# Nanobody mutations against a Cadophora stress-response barrel protein

The target was a stress-response A/B barrel domain-containing protein from Cadophora.

Target sequence: MGGIIRVIMCKIPSEKGQQEFIELYRTMGATAVKDKKPYIVSLTIGVIYPDERSKGFNVVGKTEFKDLDDMKYYEIECEAHQKMKVRAHEIGIEDYILAYYEPAVEVTH

Starting nanobody, numbered sequentially along the chain: QVQLVESGGGLVQAEGSLRLSCLVSGDVFSIAILGWYRQAPGKQREFVARIFGGDSTYYADSVRGRFTISKDNSKKTLYLQMGSLQPEDTAVYYCRLDDFVSYWGQGTQVTVSS

Computed backbone of the complex, before any changes:
Amino acid sequence: MGGIIRVIMCKIPSEKGQQEFIELYRTMGATAVKDKKPYIVSLTIGVIYPDERSKGFNVVGKTEFKDLDDMKYYEIECEAHQKMKVRAHEIGIEDYILAYYEPAVEVTH
Amino acid sequence: QVQLVESGGGLVQAEGSLRLSCLVSGDVFSIAILGWYRQAPGKQREFVARIFGGDSTYYADSVRGRFTISKDNSKKTLYLQMGSLQPEDTAVYYCRLDDFVSYWGQGTQVTVSS
Repeated sequence: MGGIIRVIMCKIPSEKGQQEFIELYRTMGATAVKDKKPYIVSLTIGVIYPDERSKGFNVVGKTEFKDLDDMKYYEIECEAHQKMKVRAHEIGIEDYILAYYEPAVEVTH
Repeated sequence: QVQLVESGGGLVQAEGSLRLSCLVSGDVFSIAILGWYRQAPGKQREFVARIFGGDSTYYADSVRGRFTISKDNSKKTLYLQMGSLQPEDTAVYYCRLDDFVSYWGQGTQVTVSS
């Protein structure tokens, strides 16, 4: 059973809002548990380098889970993630793109 | 695109009951955070109740024990059952959906007469 990668890209006009959203992810990543244990395999979030091809998206988060069940728990039941989503409404996110997938190709060097 | 339409408001006597509904278009209903807010004349909009994707609920202290939030995923409808209504519950009630972006309905008026 391969892992699941989940990516969210956001349009957040204010630089202050971008940093607040990143801080919400930091708190969520430090507190997210399933059955009282950490379950998120990895989490990164950052400001997207300026580039016209990014179409105005300026923050990207990437979260890895061991399987689809953990990703569904993250979306529906995880208290830390739900608290982050409540706080996120104050940030002024204008749009987002969300995708999740099982990697078909992985190359490491 | 997400759209929210409230209904069920009206005039009711104190101690009465009303049930508000919010029909939601869009595919994110079952996983989103859903809630009710209200705005009384001359006041700021305030939180009333919230239901999470996993069906846990949270209420403002002023309505706890009198109001019940619920949802029906198959009908994409959010509900607010309001009981023991008092004149201070008079407000425009708004439904709201949060999935990183917040969406609001147009509001429905609730008026509680003494």

All structures and binding effects described here were predicted by computation, not measured in a laboratory.

## CDR3 and CDR1 along the target's strand and helices

In the V101I mutant, predicted recognition of the target improved over the starting sequence. The starting nanobody had no reliable placement, whereas I101, in CDR3, settled against target I93 and the strand residues D95 and Y96. Isoleucine keeps valine's branching and adds a carbon, which probably helped it reach this patch. The mutant became the parent sequence, the base for further mutations.

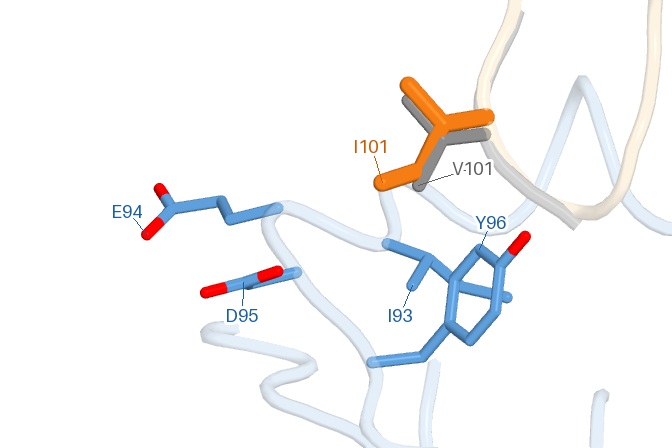
V101I beside target I93, D95 and Y96, with the old side chain gray, the new one orange and target residues blue. The close-ups each come from a single predicted structure, whose polar contacts are dashed; the text counts only contacts that most of the models share.

I33L was predicted to come out far behind the parent sequence. In CDR1, I33 had rested against target helix residues K85 and V86, but with leucine the nanobody could no longer be placed reliably. The two side chains are isomers, so shape was the likely issue: leucine branches farther from the backbone.

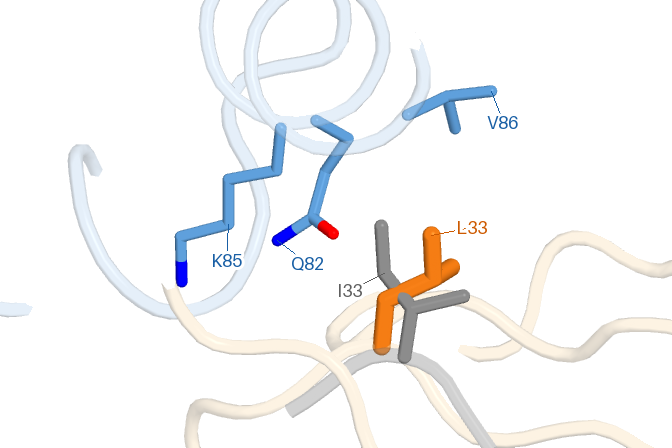
I33L near target Q82, K85 and V86.

The takeaway for I31S/D99S was that predicted binding deteriorated sharply. Binder I31 had touched target E75 and I76 and hydrogen-bonded through its backbone to K85, while binder D99 had bonded to target Y96. The mutant had no dependable binding position. Losing either the hydrophobic bulk or the carboxylate could have been responsible.

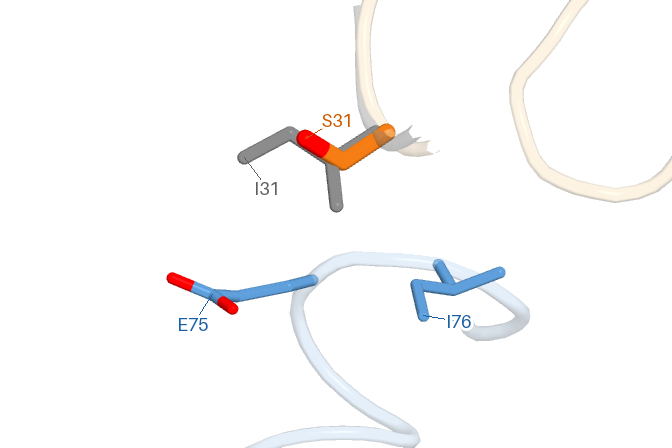
I31S near target E75 and I76, with the mutant laid onto the earlier design's pose.

In the I33V mutant, predicted recognition was far better than in the parent sequence. V33 kept target V86 and exchanged K85 for Q82. Binder F52 moved from target V86 to E79 and K83, and binder I31 left target I76 while gaining a backbone hydrogen bond to Q82. A smaller side chain, still branched next to the backbone, apparently let the loops sit better along the helix. I33V was carried forward.

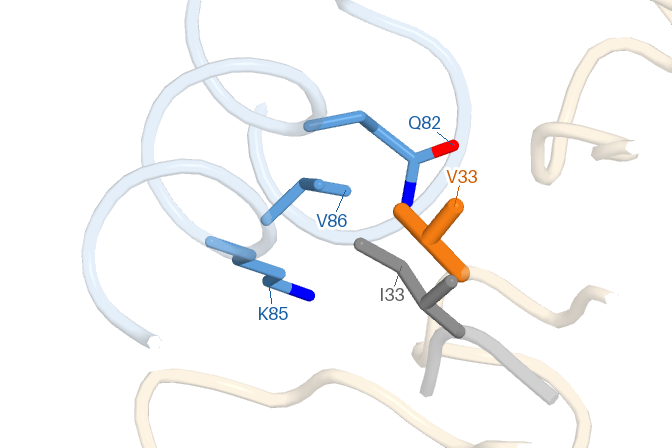
I33V near target Q82, K85 and V86.

## CDR2 and the surface around target V86 and H89

G53P was expected to fall behind the parent sequence. In CDR2, G53 had made a backbone hydrogen bond to target Q82. Proline touched target I76 and Q82 but lost that bond, plausibly because it has no backbone NH and restricts the loop. The contacts newly won by binder I31 and F52 also disappeared.

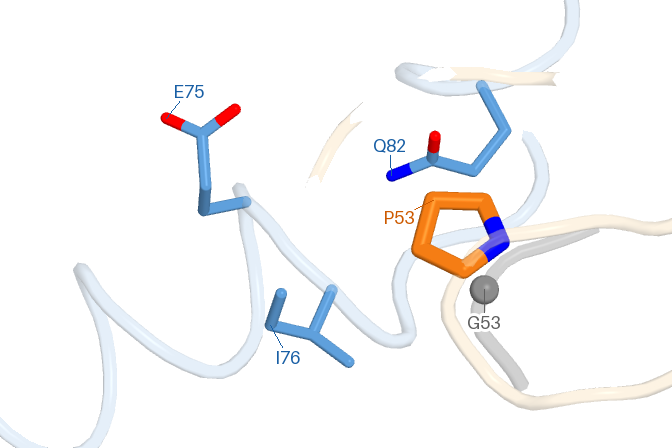
G53P near target E75, I76 and Q82.

For V33F/D98T, the takeaway was a steep fall in predicted binding. Both original binder residues had touched target V86, and the mutant found no reliable placement. An oversized ring at position 33 would fit the earlier preference for valine, but the two mutations could not be separated.

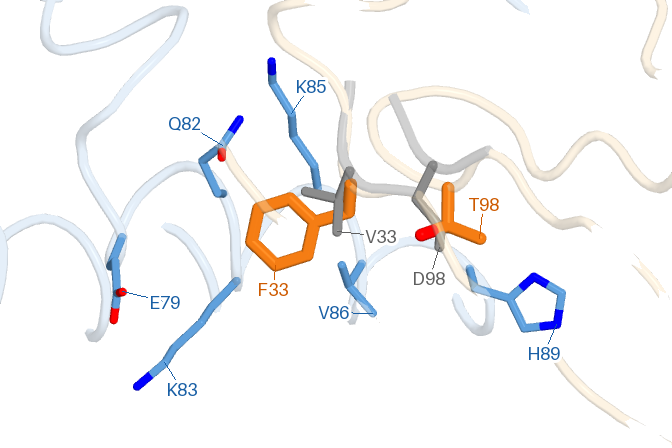
V33F/D98T near target Q82, V86 and H89, with the mutant laid onto the earlier design's pose.

In the R96Y mutant, modelled recognition was much poorer than in the parent sequence. R96, in the binder's CDR3, had lain against target H89, while tyrosine made no consistent contact. The hydrogen bond from binder S102 to H89 went too, as did the backbone bond between binder F100 and target K85. The long, flexible arginine may have helped position the whole loop.

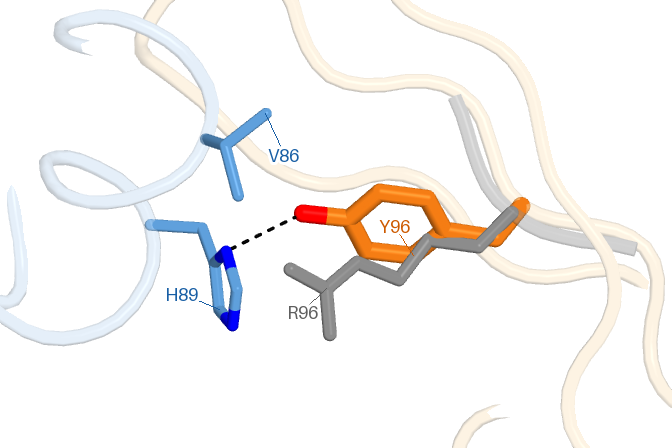
R96Y near target V86 and H89.

D98R was predicted to finish well behind the parent sequence. Arginine kept aspartate's contact with target V86, added a hydrogen bond to its backbone and reached H89. However, binder F52 left target E79 and K83, and binder Y58 lost its hydrogen bond to E79. The longer, oppositely charged side chain seemed to gain local contacts at the expense of CDR2.

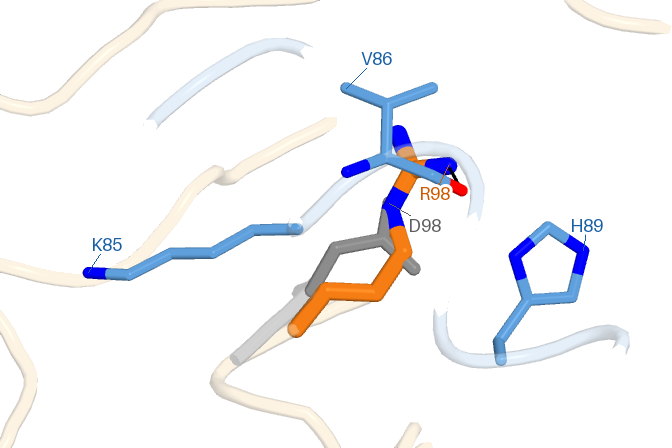
D98R near target K85, V86 and H89.

## The pocket at target H81 and its neighboring loop contacts

The takeaway for G53S/F100Y was that predicted binding improved. S53 kept the backbone bond to target Q82, added another hydrogen bond to it, and both touched I76 and bonded to its backbone. Binder F100 had occupied a largely hydrophobic pocket of target I8, F21, H81, M84, K85, A88 and Y96. Tyrosine gave up M84, A88 and the backbone bond to K85, but gained hydrogen bonds to target R6 and H81, suitable partners for its hydroxyl. This mutant alone could not show which mutation mattered, and both entered the parent sequence.

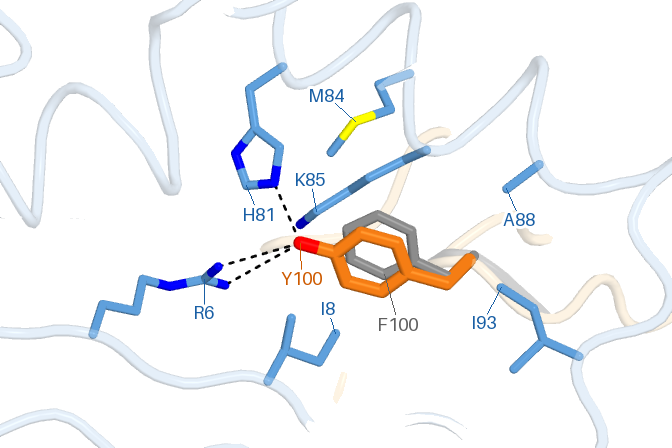
F100Y near target R6, I8, H81 and K85.

In the D98N mutant, predicted recognition was far poorer than in the parent sequence. Asparagine still touched target V86, although binder S102 lost its hydrogen bond to target H89. Such a small contact change did not readily explain the large drop. Since the two side chains are similar in size, aspartate's negative charge may have mattered.

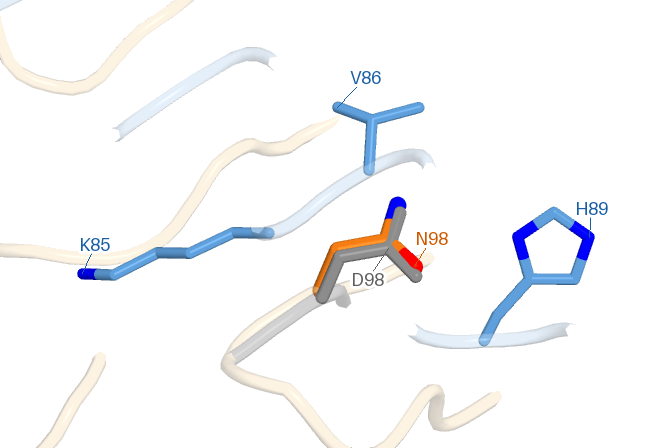
D98N near target K85, V86 and H89.

Y100D was expected to trail the parent sequence by a wide margin. With the ring and its hydrogen bonds to target R6 and H81 gone, the nanobody had no dependable placement. A short, charged side chain was probably a poor match for a pocket lined by target I8 and F21.

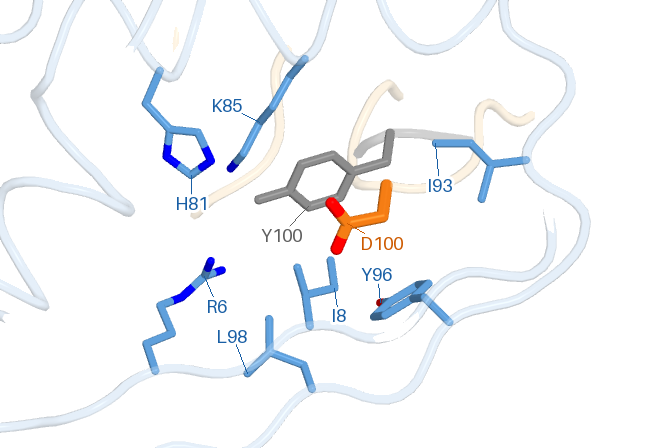
Y100D near target R6, I8, H81 and Y96.

For the reversion S53G, the takeaway was that predicted binding held roughly steady. Glycine retained only the backbone bond to target Q82, so serine's extra contacts with I76 and Q82 apparently contributed little. This pointed to F100Y as the main source of the earlier gain. The parent sequence kept S53.

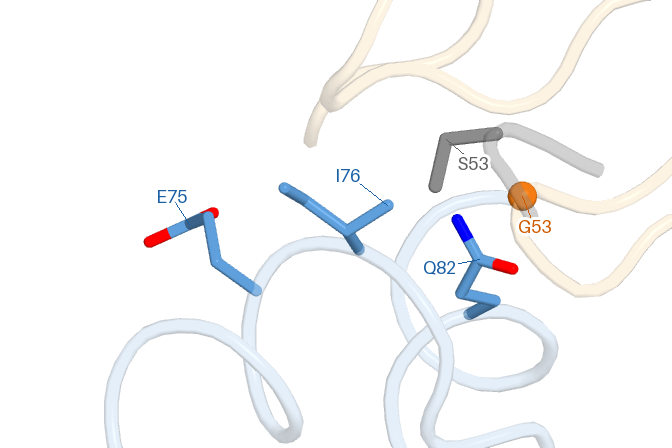
S53G near target E75, I76 and Q82.

In the Y100H mutant, computed recognition fell far below that of the parent sequence. Histidine touched only target I8 and Y96, losing F21, H81, K85 and both of tyrosine's hydrogen bonds. Its smaller, more polar ring probably left the pocket underfilled.

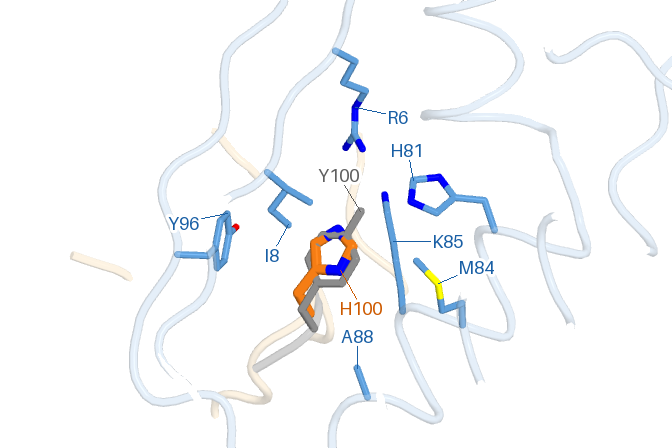
Y100H near target R6, I8, H81 and Y96.

Y100W was also predicted to come out far behind the parent sequence. Tryptophan kept tyrosine's nonpolar contacts and added target M84 and A88, but made neither hydrogen bond to R6 or H81. Phenylalanine had lacked those bonds at less cost, so the larger ring may also have fitted awkwardly.

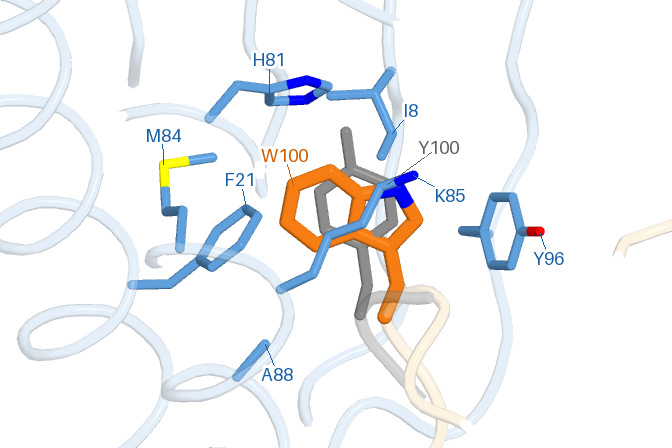
Y100W near target I8, F21, H81, M84 and A88.

## The interface rim, from target E75 to H89

The takeaway for I31E/S53T was a large loss in predicted binding. Binder E31 kept the backbone bond to target K85 but lost isoleucine's contact with E75, an acidic residue that could repel it. T53 preserved most of serine's contacts, though not the backbone bond to target Q82. Either change could have contributed.

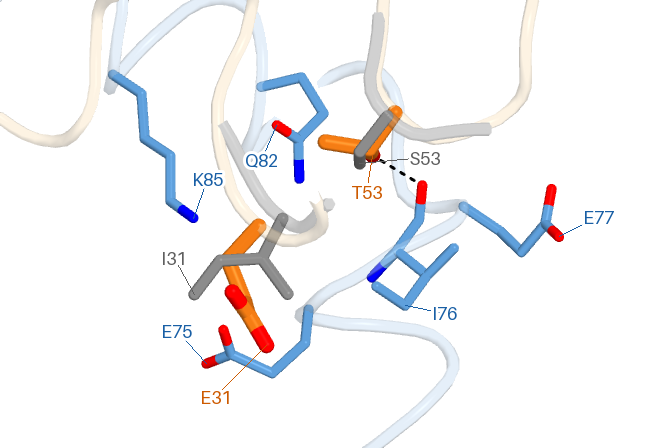
I31E/S53T near target E75, I76, Q82 and K85.

In the I31N/D99E mutant, predicted recognition was much poorer than in the parent sequence. Binder N31 likewise kept the bond to target K85 and lost E75. E99 retained aspartate's salt bridge with K85 and avoided its closeness to the like-charged E75, but lost the hydrogen bond to target Y96. Binder Y100 also left target F21, suggesting a disturbed pocket, though neither mutation could be singled out.

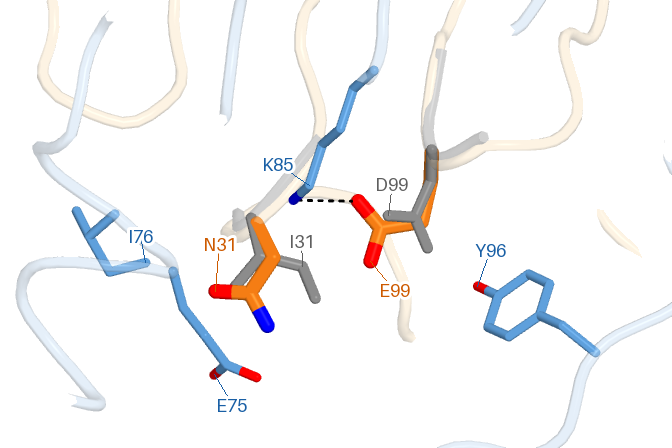
I31N/D99E near target E75, K85 and Y96.

D98H/S102N was expected to land behind the parent sequence. Binder H98 touched target K85 as well as V86, while N102 stayed against target H89 without serine's hydrogen bond. Binder R96 also lost contact with H89. A looser hold on that histidine might explain the decline, with the share of each mutation unresolved.

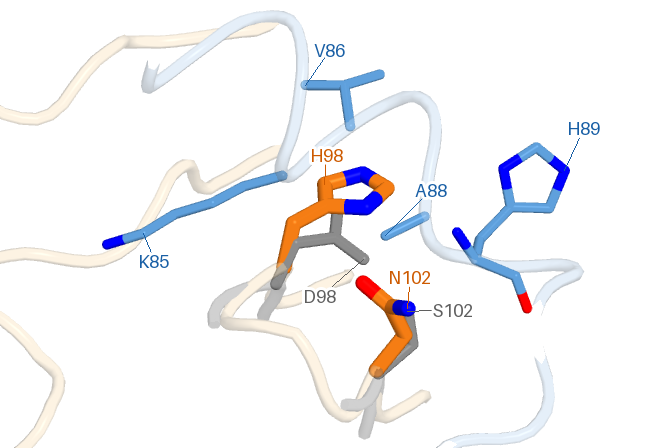
D98H/S102N near target K85, V86 and H89.

## The complete interface

The best design combined I33V, G53S, F100Y and V101I. It had a confidently modelled interface and was predicted to bind far better than the starting nanobody.

Final sequence: QVQLVESGGGLVQAEGSLRLSCLVSGDVFSIAVLGWYRQAPGKQREFVARIFSGDSTYYADSVRGRFTISKDNSKKTLYLQMGSLQPEDTAVYYCRLDDYISYWGQGTQVTVSS

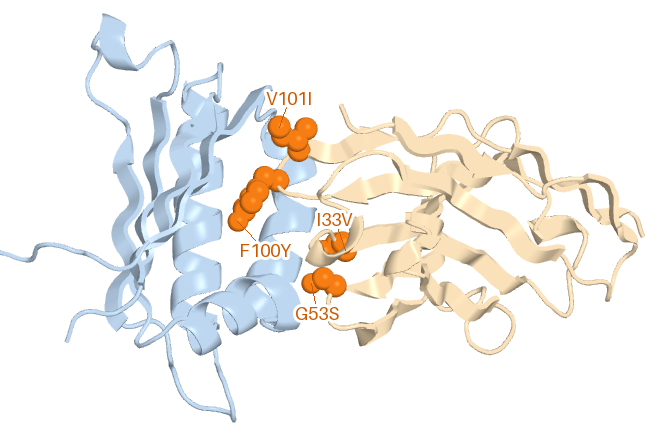
The whole final complex, with the target pale blue, the binder pale orange and side chains that differ from the start as orange spheres.

The predictions favored a binder anchored by tyrosine at position 100, its ring against target I8, F21 and Y96 and its hydroxyl within reach of R6 and H81. Beside it, they favored isoleucine at 101 for target I93, D95 and Y96. Along the helix, binder position 33 did best with a compact valine against target Q82 and V86, while position 53 accepted glycine or serine.

The predictions also favored keeping binder R96 against target H89 and D98 against V86. Binder I31, D99 and S102 appeared worth retaining, though they were changed only in double mutants. The changes to avoid were extra bulk at binder position 33, proline at 53, tyrosine at 96, loss of the acid at 98, and aspartate, histidine or tryptophan at 100. Added contacts were a poor guide when they came at the cost of existing hydrogen bonds.